Side-chain swaps in a minibinder against LptA

The target is lipopolysaccharide export system protein LptA from Betaproteobacteria.

Target sequence: MIKNNSKLASKELTSWKILLLLPLIFNPTQALAEKADREQPINIESDSAHMDDKTSTAVFEGNVVLTQGTLLIKADTLTVLQENDVFKQGIAIGDLAYFRQKREGYEDYIEGEAKRIEFDAITDQLRMTDTAKLWREGDQVQGKFIHYDAATETFTVRSDGGNAESGDGSNGRVKAIIQPKKRVEP

Starting minibinder: NHPSFSSITIKPSVRRVKAKGEYKKAVKATGSKKKKKELFKQLKAAEAVIEAQYEKDIAEWEAYEAAKNQ

A model of the two together, with the target as the first chain:
């Protein structure tokens, strides 16, 4: 009887295994760290928290600080809404609640404050209600409602209920301050 | 449905806030320095358990995402 000598267990490096070795040479992981903030871990600190597993709702109370990548939210209360273990929405309430987020691909930040800030974890949108103010590089807008779309880096500002006259116009009016964009190096 | 990355990252925040709150409350209730040192060790042990579970959940999520993109 002839013994089997099939040693086809030869070690073959496929092209995709060779590609796996490239990260050791280039270390390209930094490029992924500049992706949208929603792909980063969420960390929330507060004085107290409780969670209802049945409704997938978490409530954080007292000196609340949420971070997710460059997104920072500070509030008195933060409610986190989930559906089927998918994070859907955060609702920050304070006097005032505050947010800050870096613009994707730029060095500047957008900042805002309002009594209520809702952020949508699916669409990367923020809705700010009551005493809402938003500013970026010295530009400032304020009104009753501000909607900021972080994905497109656009915003809209609205007065009281979408009609400035219906709210008696005292504090619901839209206001904007726009700065010149030129910089002078010393 | 599989948990989102954001949902997996929120859970350790809830657990950590609760553990830290219990630690702070227990520290206020005692004047013993020996007891305070023990409570701090218990907090750090609880935080380590929370982190270990989080790392498992992240690894599971990464495996699911990799399989989904086949």
């Amino acid at each position: 009887m002839i013994k089997n000598n099939s040693k086809l267990a030869s070690k073959e490096l496929t092209s995709w295994k060779i590609l796996l070795l490239l990260p050791l040479i280039f270390n390209p992981t930094q490029a992924l760290a500049e992706k949208a903030d929603r792909e980063q871990p969420i960390n929330i600190e507060s004085d107290s928290a409780h969670m209802d597993d049945k409704t997938s709702t978490a409530v954080f109370e007292g000196n609340v600080v949420l971070t997710q990548g460059t997104l920072l939210i500070k509030a008195d209360t933060l409610t986190v809404l989930q559906e089927n273990d998918v994070f859907k929405q955060g609702i920050a309430i304070g006097d005032l609640a505050y947010f800050r987020q870096k613009r994707e691909g730029y060095e500047d930040y957008i900042e805002g404050e309002a009594k209520r800030i809702e952020f949508d974890a699916i669409t990367d949108q923020l809705r700010m209600t009551d005493t809402a103010k938003l500013w970026r590089e010295g530009d400032q807008v304020q009104g009753k409602f501000i909607h900021y779309d972080a994905a497109t880096e656009t915003f809209t500002v609205r007065s009281d209920g979408g009609n400035a006259e219906s709210g008696d116009g005292s504090n619901g009016r839209v206001k904007a301050i726009i700065q010149p964009k030129k910089r002078v190096e010393p | 449905n599989h948990p989102s990355f954001s949902s997996i990252t929120i859970k350790p925040s809830v657990r950590r806030v609760k553990a830290k709150g219990e630690y702070k409350k227990a520290v206020k209730a005692t004047g013993s320095k020996k007891k305070k040192k023990e409570l701090f060790k218990q907090l750090k042990a609880a935080e380590a358990v929370i982190e270990a579970q989080y790392e498992k959940d992240i690894a599971e999520w990464e495996a699911y995402e990799a399989a989904k993109n086949q």

All structures and binding outcomes described here are computed predictions, with no experimental measurement behind them.

1. R16Q+Y54H merits a look because it is predicted to impair binding severely relative to the starting design, the first incumbent. Binder R16, on helix 1, only grazes target N43, and binder Y54, on helix 2, only grazes target P41. The mutant cannot be placed reliably on the target. Such marginal contacts do not explain so large a loss, and neither swap can be blamed individually.

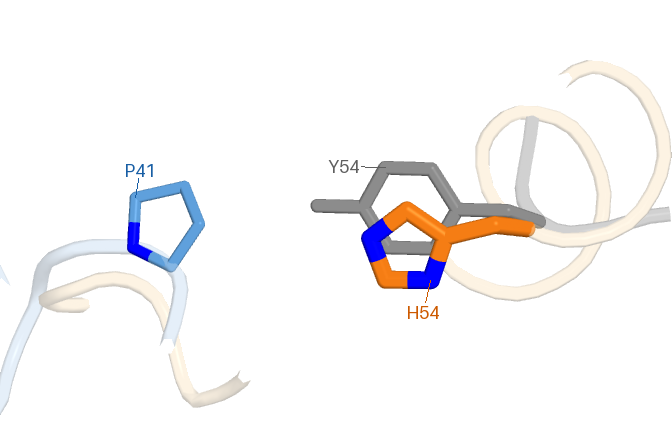
Y54H near target P41, overlaid on the incumbent's pose, with the old side chain gray, the new one orange and the target's residues blue. Here and below, any dashes link polar atoms that lie close in one sampled model; a bond that most other predictions lack is treated as absent in the text.

2. I10A, compared with the incumbent, is predicted to reduce affinity sharply. Binder I10 projects from helix 1 into a hydrophobic patch formed by target I42, V80 and F87. With alanine there, no dependable binding mode emerges. A lone methyl group is probably too short to reach the nonpolar surface that isoleucine buries.

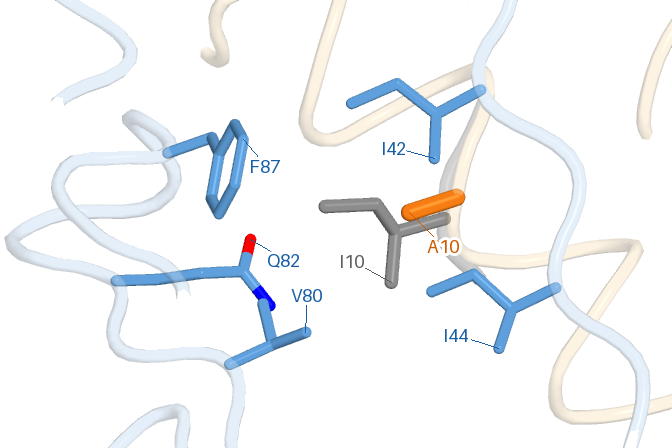
I10A overlaid on the incumbent's pose, among target I42, I44, V80 and F87.

3. The binder bearing S7D+I10P falls far below the incumbent in predicted binding. Binder S7, on helix 1, hydrogen-bonds to target Q82 and to the backbone of target D85, V86 and F87, while binder I10 fills the adjoining patch. The mutant's placement is uncertain. Aspartate may be repelled by target D85, and proline, which lacks an amide hydrogen, may disrupt the helix; their effects are not separated.

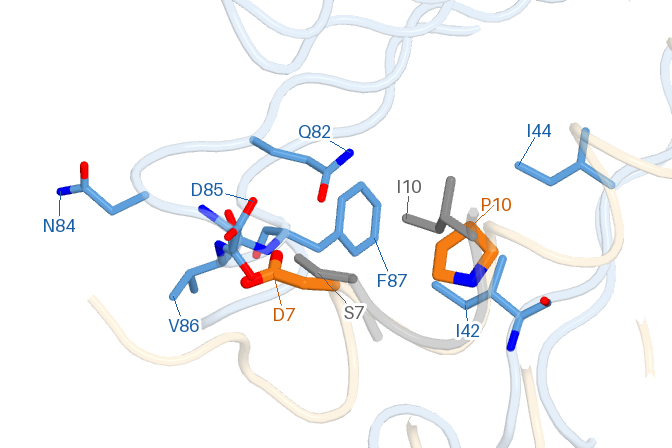
S7D+I10P overlaid on the incumbent's pose, with target I42, Q82, D85, V86 and F87.

4. P3A+S7H probably leaves the binder attached much less tightly, judging by the prediction. Binder P3, in the loop preceding helix 1, rests against target D85, which binder S7 also contacts. No convincing complex is obtained for the mutant. Alanine may loosen the loop, or histidine may forfeit serine's hydrogen bonds without adequate compensation.

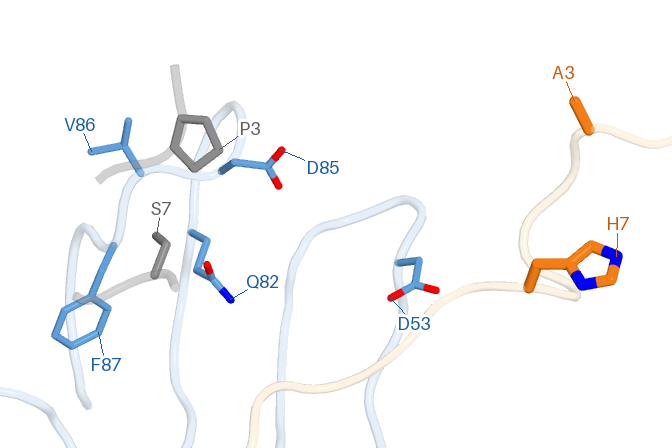
P3A+S7H overlaid on the incumbent's pose, beside target Q82, D85, V86 and F87.

5. According to the prediction, S13E makes the binder worse at holding the target. Binder S13, on helix 1, hydrogen-bonds to the backbone of target I44 and lies against target I44 and F60, both in strands. The glutamate's contacts cannot be assigned with confidence. A longer, charged side chain plausibly fits poorly so close to backbone and nonpolar groups.

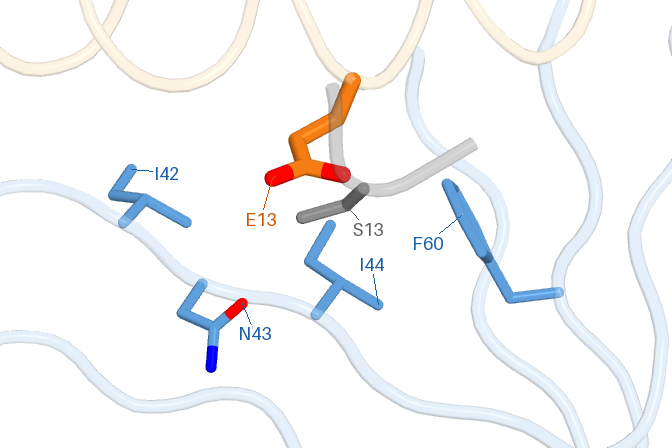
S13E with target I42, N43, I44 and F60.

6. F5I+I10V is of interest because it impairs modelled binding. Binder F5, on helix 1, lies across target E39, Q40 and P41, and binder I10 meets target I42, V80 and F87. The mutant has no well-defined position on the target. Both swaps keep a hydrophobic side chain but shrink it, suggesting that size and shape matter at one or both sites.

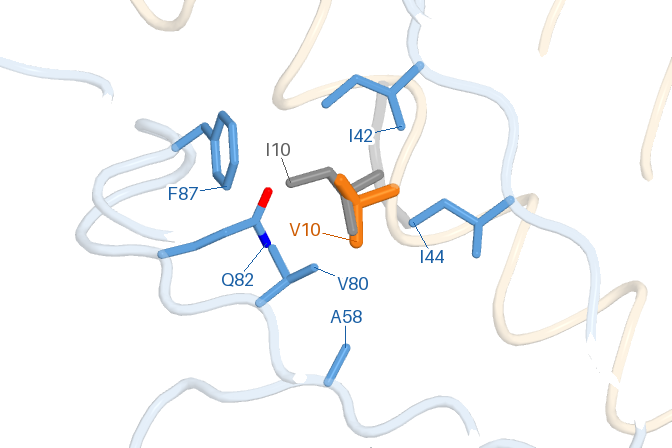
I10V with target I42, I44, V80 and F87.

7. P3R+R16N, set against the incumbent, is predicted to lower affinity greatly. The swaps replace the binder proline that touches target D85 and the binder arginine that skims target N43. A new arginine near an aspartate might suggest a salt bridge, but no trustworthy complex supports one. Lost loop rigidity or asparagine's low helix propensity could contribute; the contacts do not settle the cause.

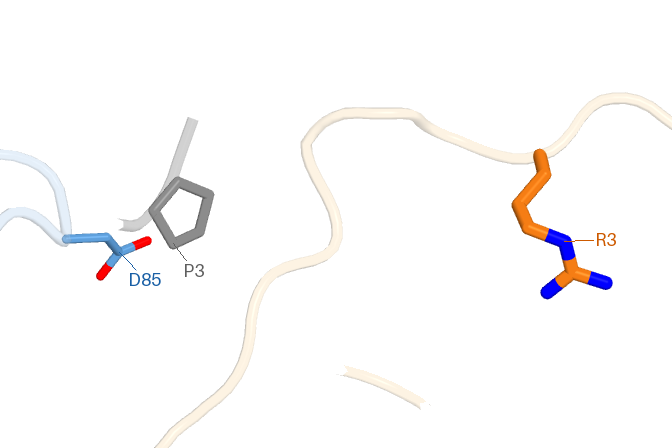
P3R overlaid on the incumbent's pose, next to target D85.

8. The binder carrying S6Y underperforms the incumbent in computed binding. Binder S6, on helix 1, sits against target I42 and F87 and hydrogen-bonds to target Q68. The tyrosine mutant cannot be positioned with any assurance. Its ring may be too bulky for a site that accommodates a small polar group.

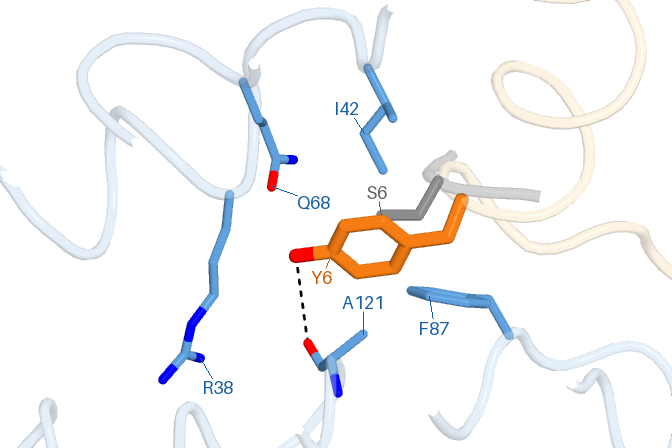
S6Y with target R38, I42, Q68 and F87.

9. S7W is expected to leave the binder gripping the target much more tightly. Serine's hydrogen bonds to target Q82 and the nearby backbone give way to tryptophan packing against target M51, V80, Q82, D85 and F87, with a hydrogen bond to target D85. Elsewhere, binder I10 gains contact with target I44, and binder R16 hydrogen-bonds to target N43. The indole likely more than repays the lost bonds by extending the buried hydrophobic surface while still offering a donor. This mutant becomes the incumbent.

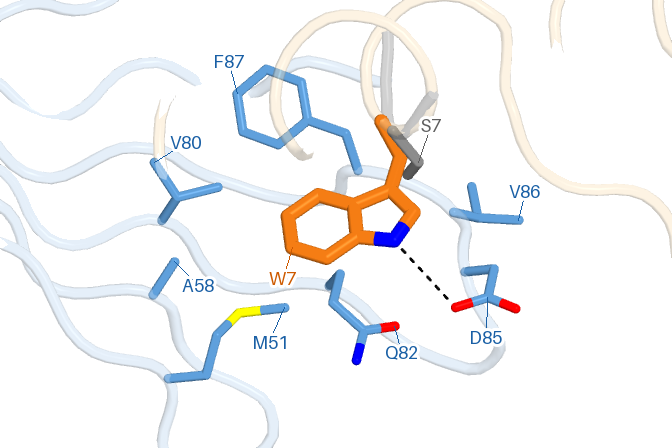
S7W with target M51, V80, Q82, D85 and F87.

10. T9K+K18E deserves attention because it is predicted to weaken binding drastically. On helix 1, binder T9 touches target P41 and hydrogen-bonds to the backbone of target I42, whereas binder K18 only brushes target A49. The mutant's binding mode is unresolved. Lysine probably cannot reproduce threonine's short-range backbone bond, although the charge reversal at position 18 may also contribute.

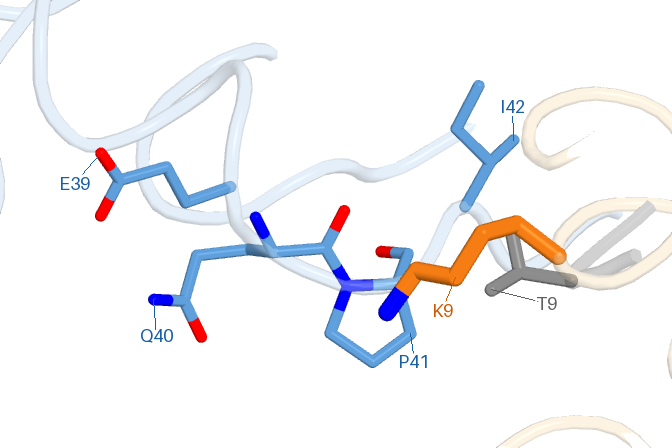
T9K overlaid on the incumbent's pose, with target E39, Q40, P41 and I42.

11. F5Y, relative to the incumbent, is predicted to reduce affinity. Where binder F5 packs against target E39, Q40 and P41, tyrosine makes only glancing contact, and binder V17 also loses its packing against target F60. The added hydroxyl may displace the ring and thereby shift the helix.

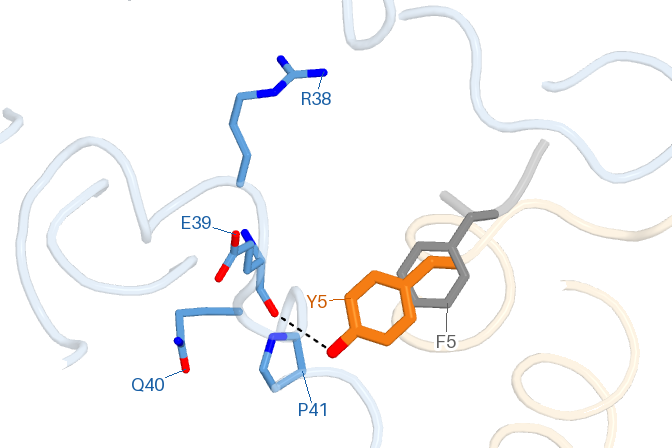
F5Y with target R38, E39, Q40 and P41.

12. The binder bearing F5V+S13D trails the incumbent by a wide margin in modelled binding. It gives up both the ring that covers target E39, Q40 and P41 and the hydroxyl bonded to the backbone of target I44, and no reliable pose results. Either swap could be responsible, since single swaps at both positions are also predicted to be unfavorable.

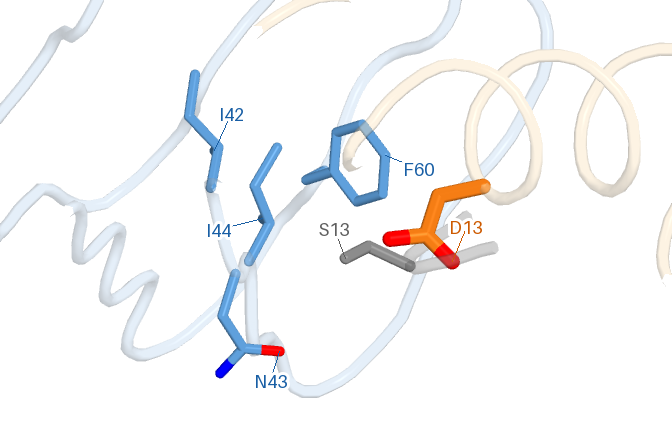
S13D with target I42, N43, I44 and F60.

13. V14P probably leaves the binder far less tightly bound, as computed. Binder V14, on helix 1, contacts target M51 and F60, while the proline mutant finds no credible placement. Proline likely distorts the helix immediately beside binder S13 and its backbone hydrogen bond, so this outcome says little about what side-chain size suits the site.

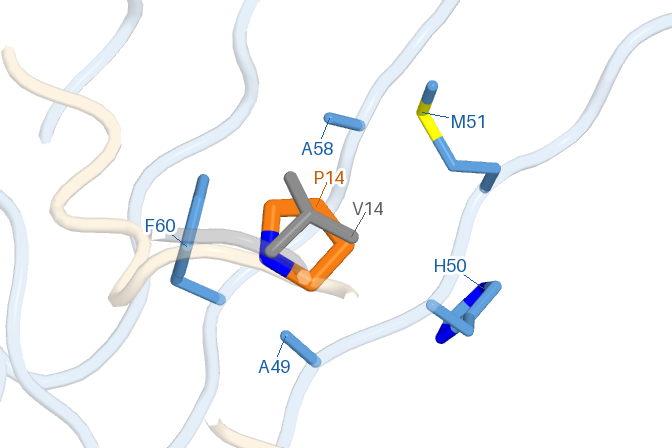
V14P overlaid on the incumbent's pose, with target A49, H50, M51 and F60.

14. According to the prediction, S6N+V14Y makes the binder better at holding the target. In the incumbent, binder S6 contacts only target F87; asparagine keeps that contact and restores packing against target I42 and the hydrogen bond to target Q68. Binder Y14 retains valine's contacts with target M51 and F60, adds target A49 and H50, and hydrogen-bonds to the backbone of target M51. Meanwhile binder W7 loses contact with target M51, and binder S13 with target F60. Longer reach combined with hydrogen bonding plausibly helps, but neither swap is tested alone. Both enter the incumbent.

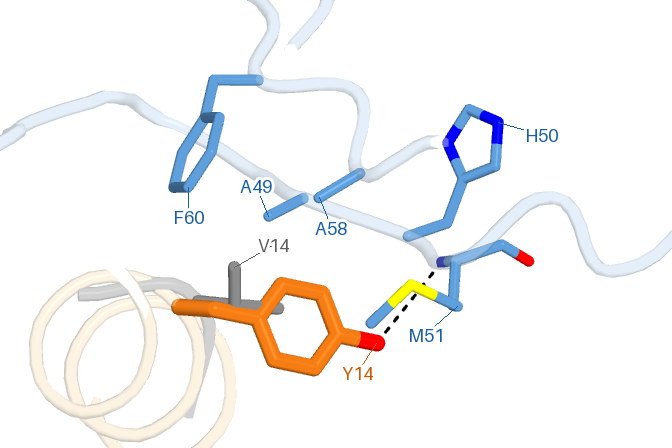
V14Y with target A49, H50, M51 and F60.

15. P12Q+G21E merits a look because it is predicted to improve binding. Both positions lie on helix 1, and neither makes a persistent target contact beforehand. Binder Q12 still makes none, but binder E21 reaches target S48 and hydrogen-bonds to the backbone of target A49, as binder K18 now does too. Binder W7 regains target M51 while losing target F87, binder T9 gains packing against target I42, and binder F5 loses target E39. The benefit may come from the new contacts, from replacing two poor helix formers, or from both, and cannot be assigned to one swap. Both are retained.

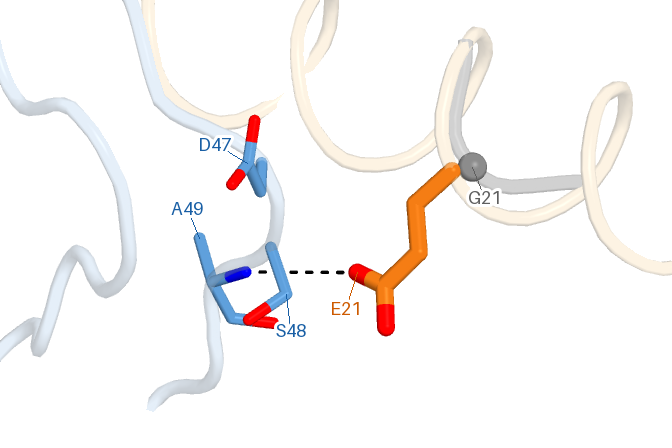
G21E with target D47, S48 and A49.

The best design overall carries S6N+S7W+P12Q+V14Y+G21E. It is predicted to bind far better than the starting design, and its interface is modelled with confidence.

Final sequence: NHPSFNWITIKQSYRRVKAKEEYKKAVKATGSKKKKKELFKQLKAAEAVIEAQYEKDIAEWEAYEAAKNQ

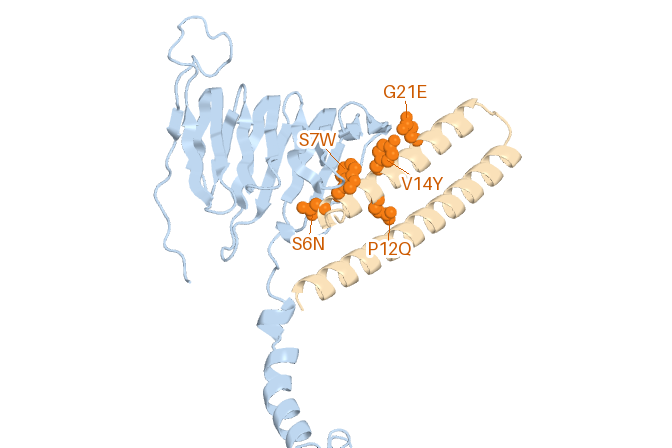
The whole final complex, with the target pale blue, the binder pale orange and the side chains that differ from the start as orange spheres.

For this target, the predictions favor an uninterrupted helix that covers nonpolar strand residues while hydrogen-bonding to the target's backbone. At the center, they favor tryptophan at binder position 7, against target M51, V80 and Q82, and isoleucine at position 10, against target I42, I44, F60, V80 and F87. Phenylalanine suits binder position 5, over target Q40 and P41. The small hydroxyl residues T9 and S13 of the binder bond to the backbone of target I42 and I44, respectively. Binder S4 and V17 also contribute contacts, although neither is varied.

With support only from paired swaps, the predictions also favor asparagine at binder position 6 for target Q68, tyrosine at 14 for target M51 and F60, and helix-compatible residues at 12 and 21, with glutamate at 21 reaching target S48 and A49. They disfavor alanine at binder position 10, tyrosine at 5 or 6, an acidic side chain at 13, and proline within the binding helix.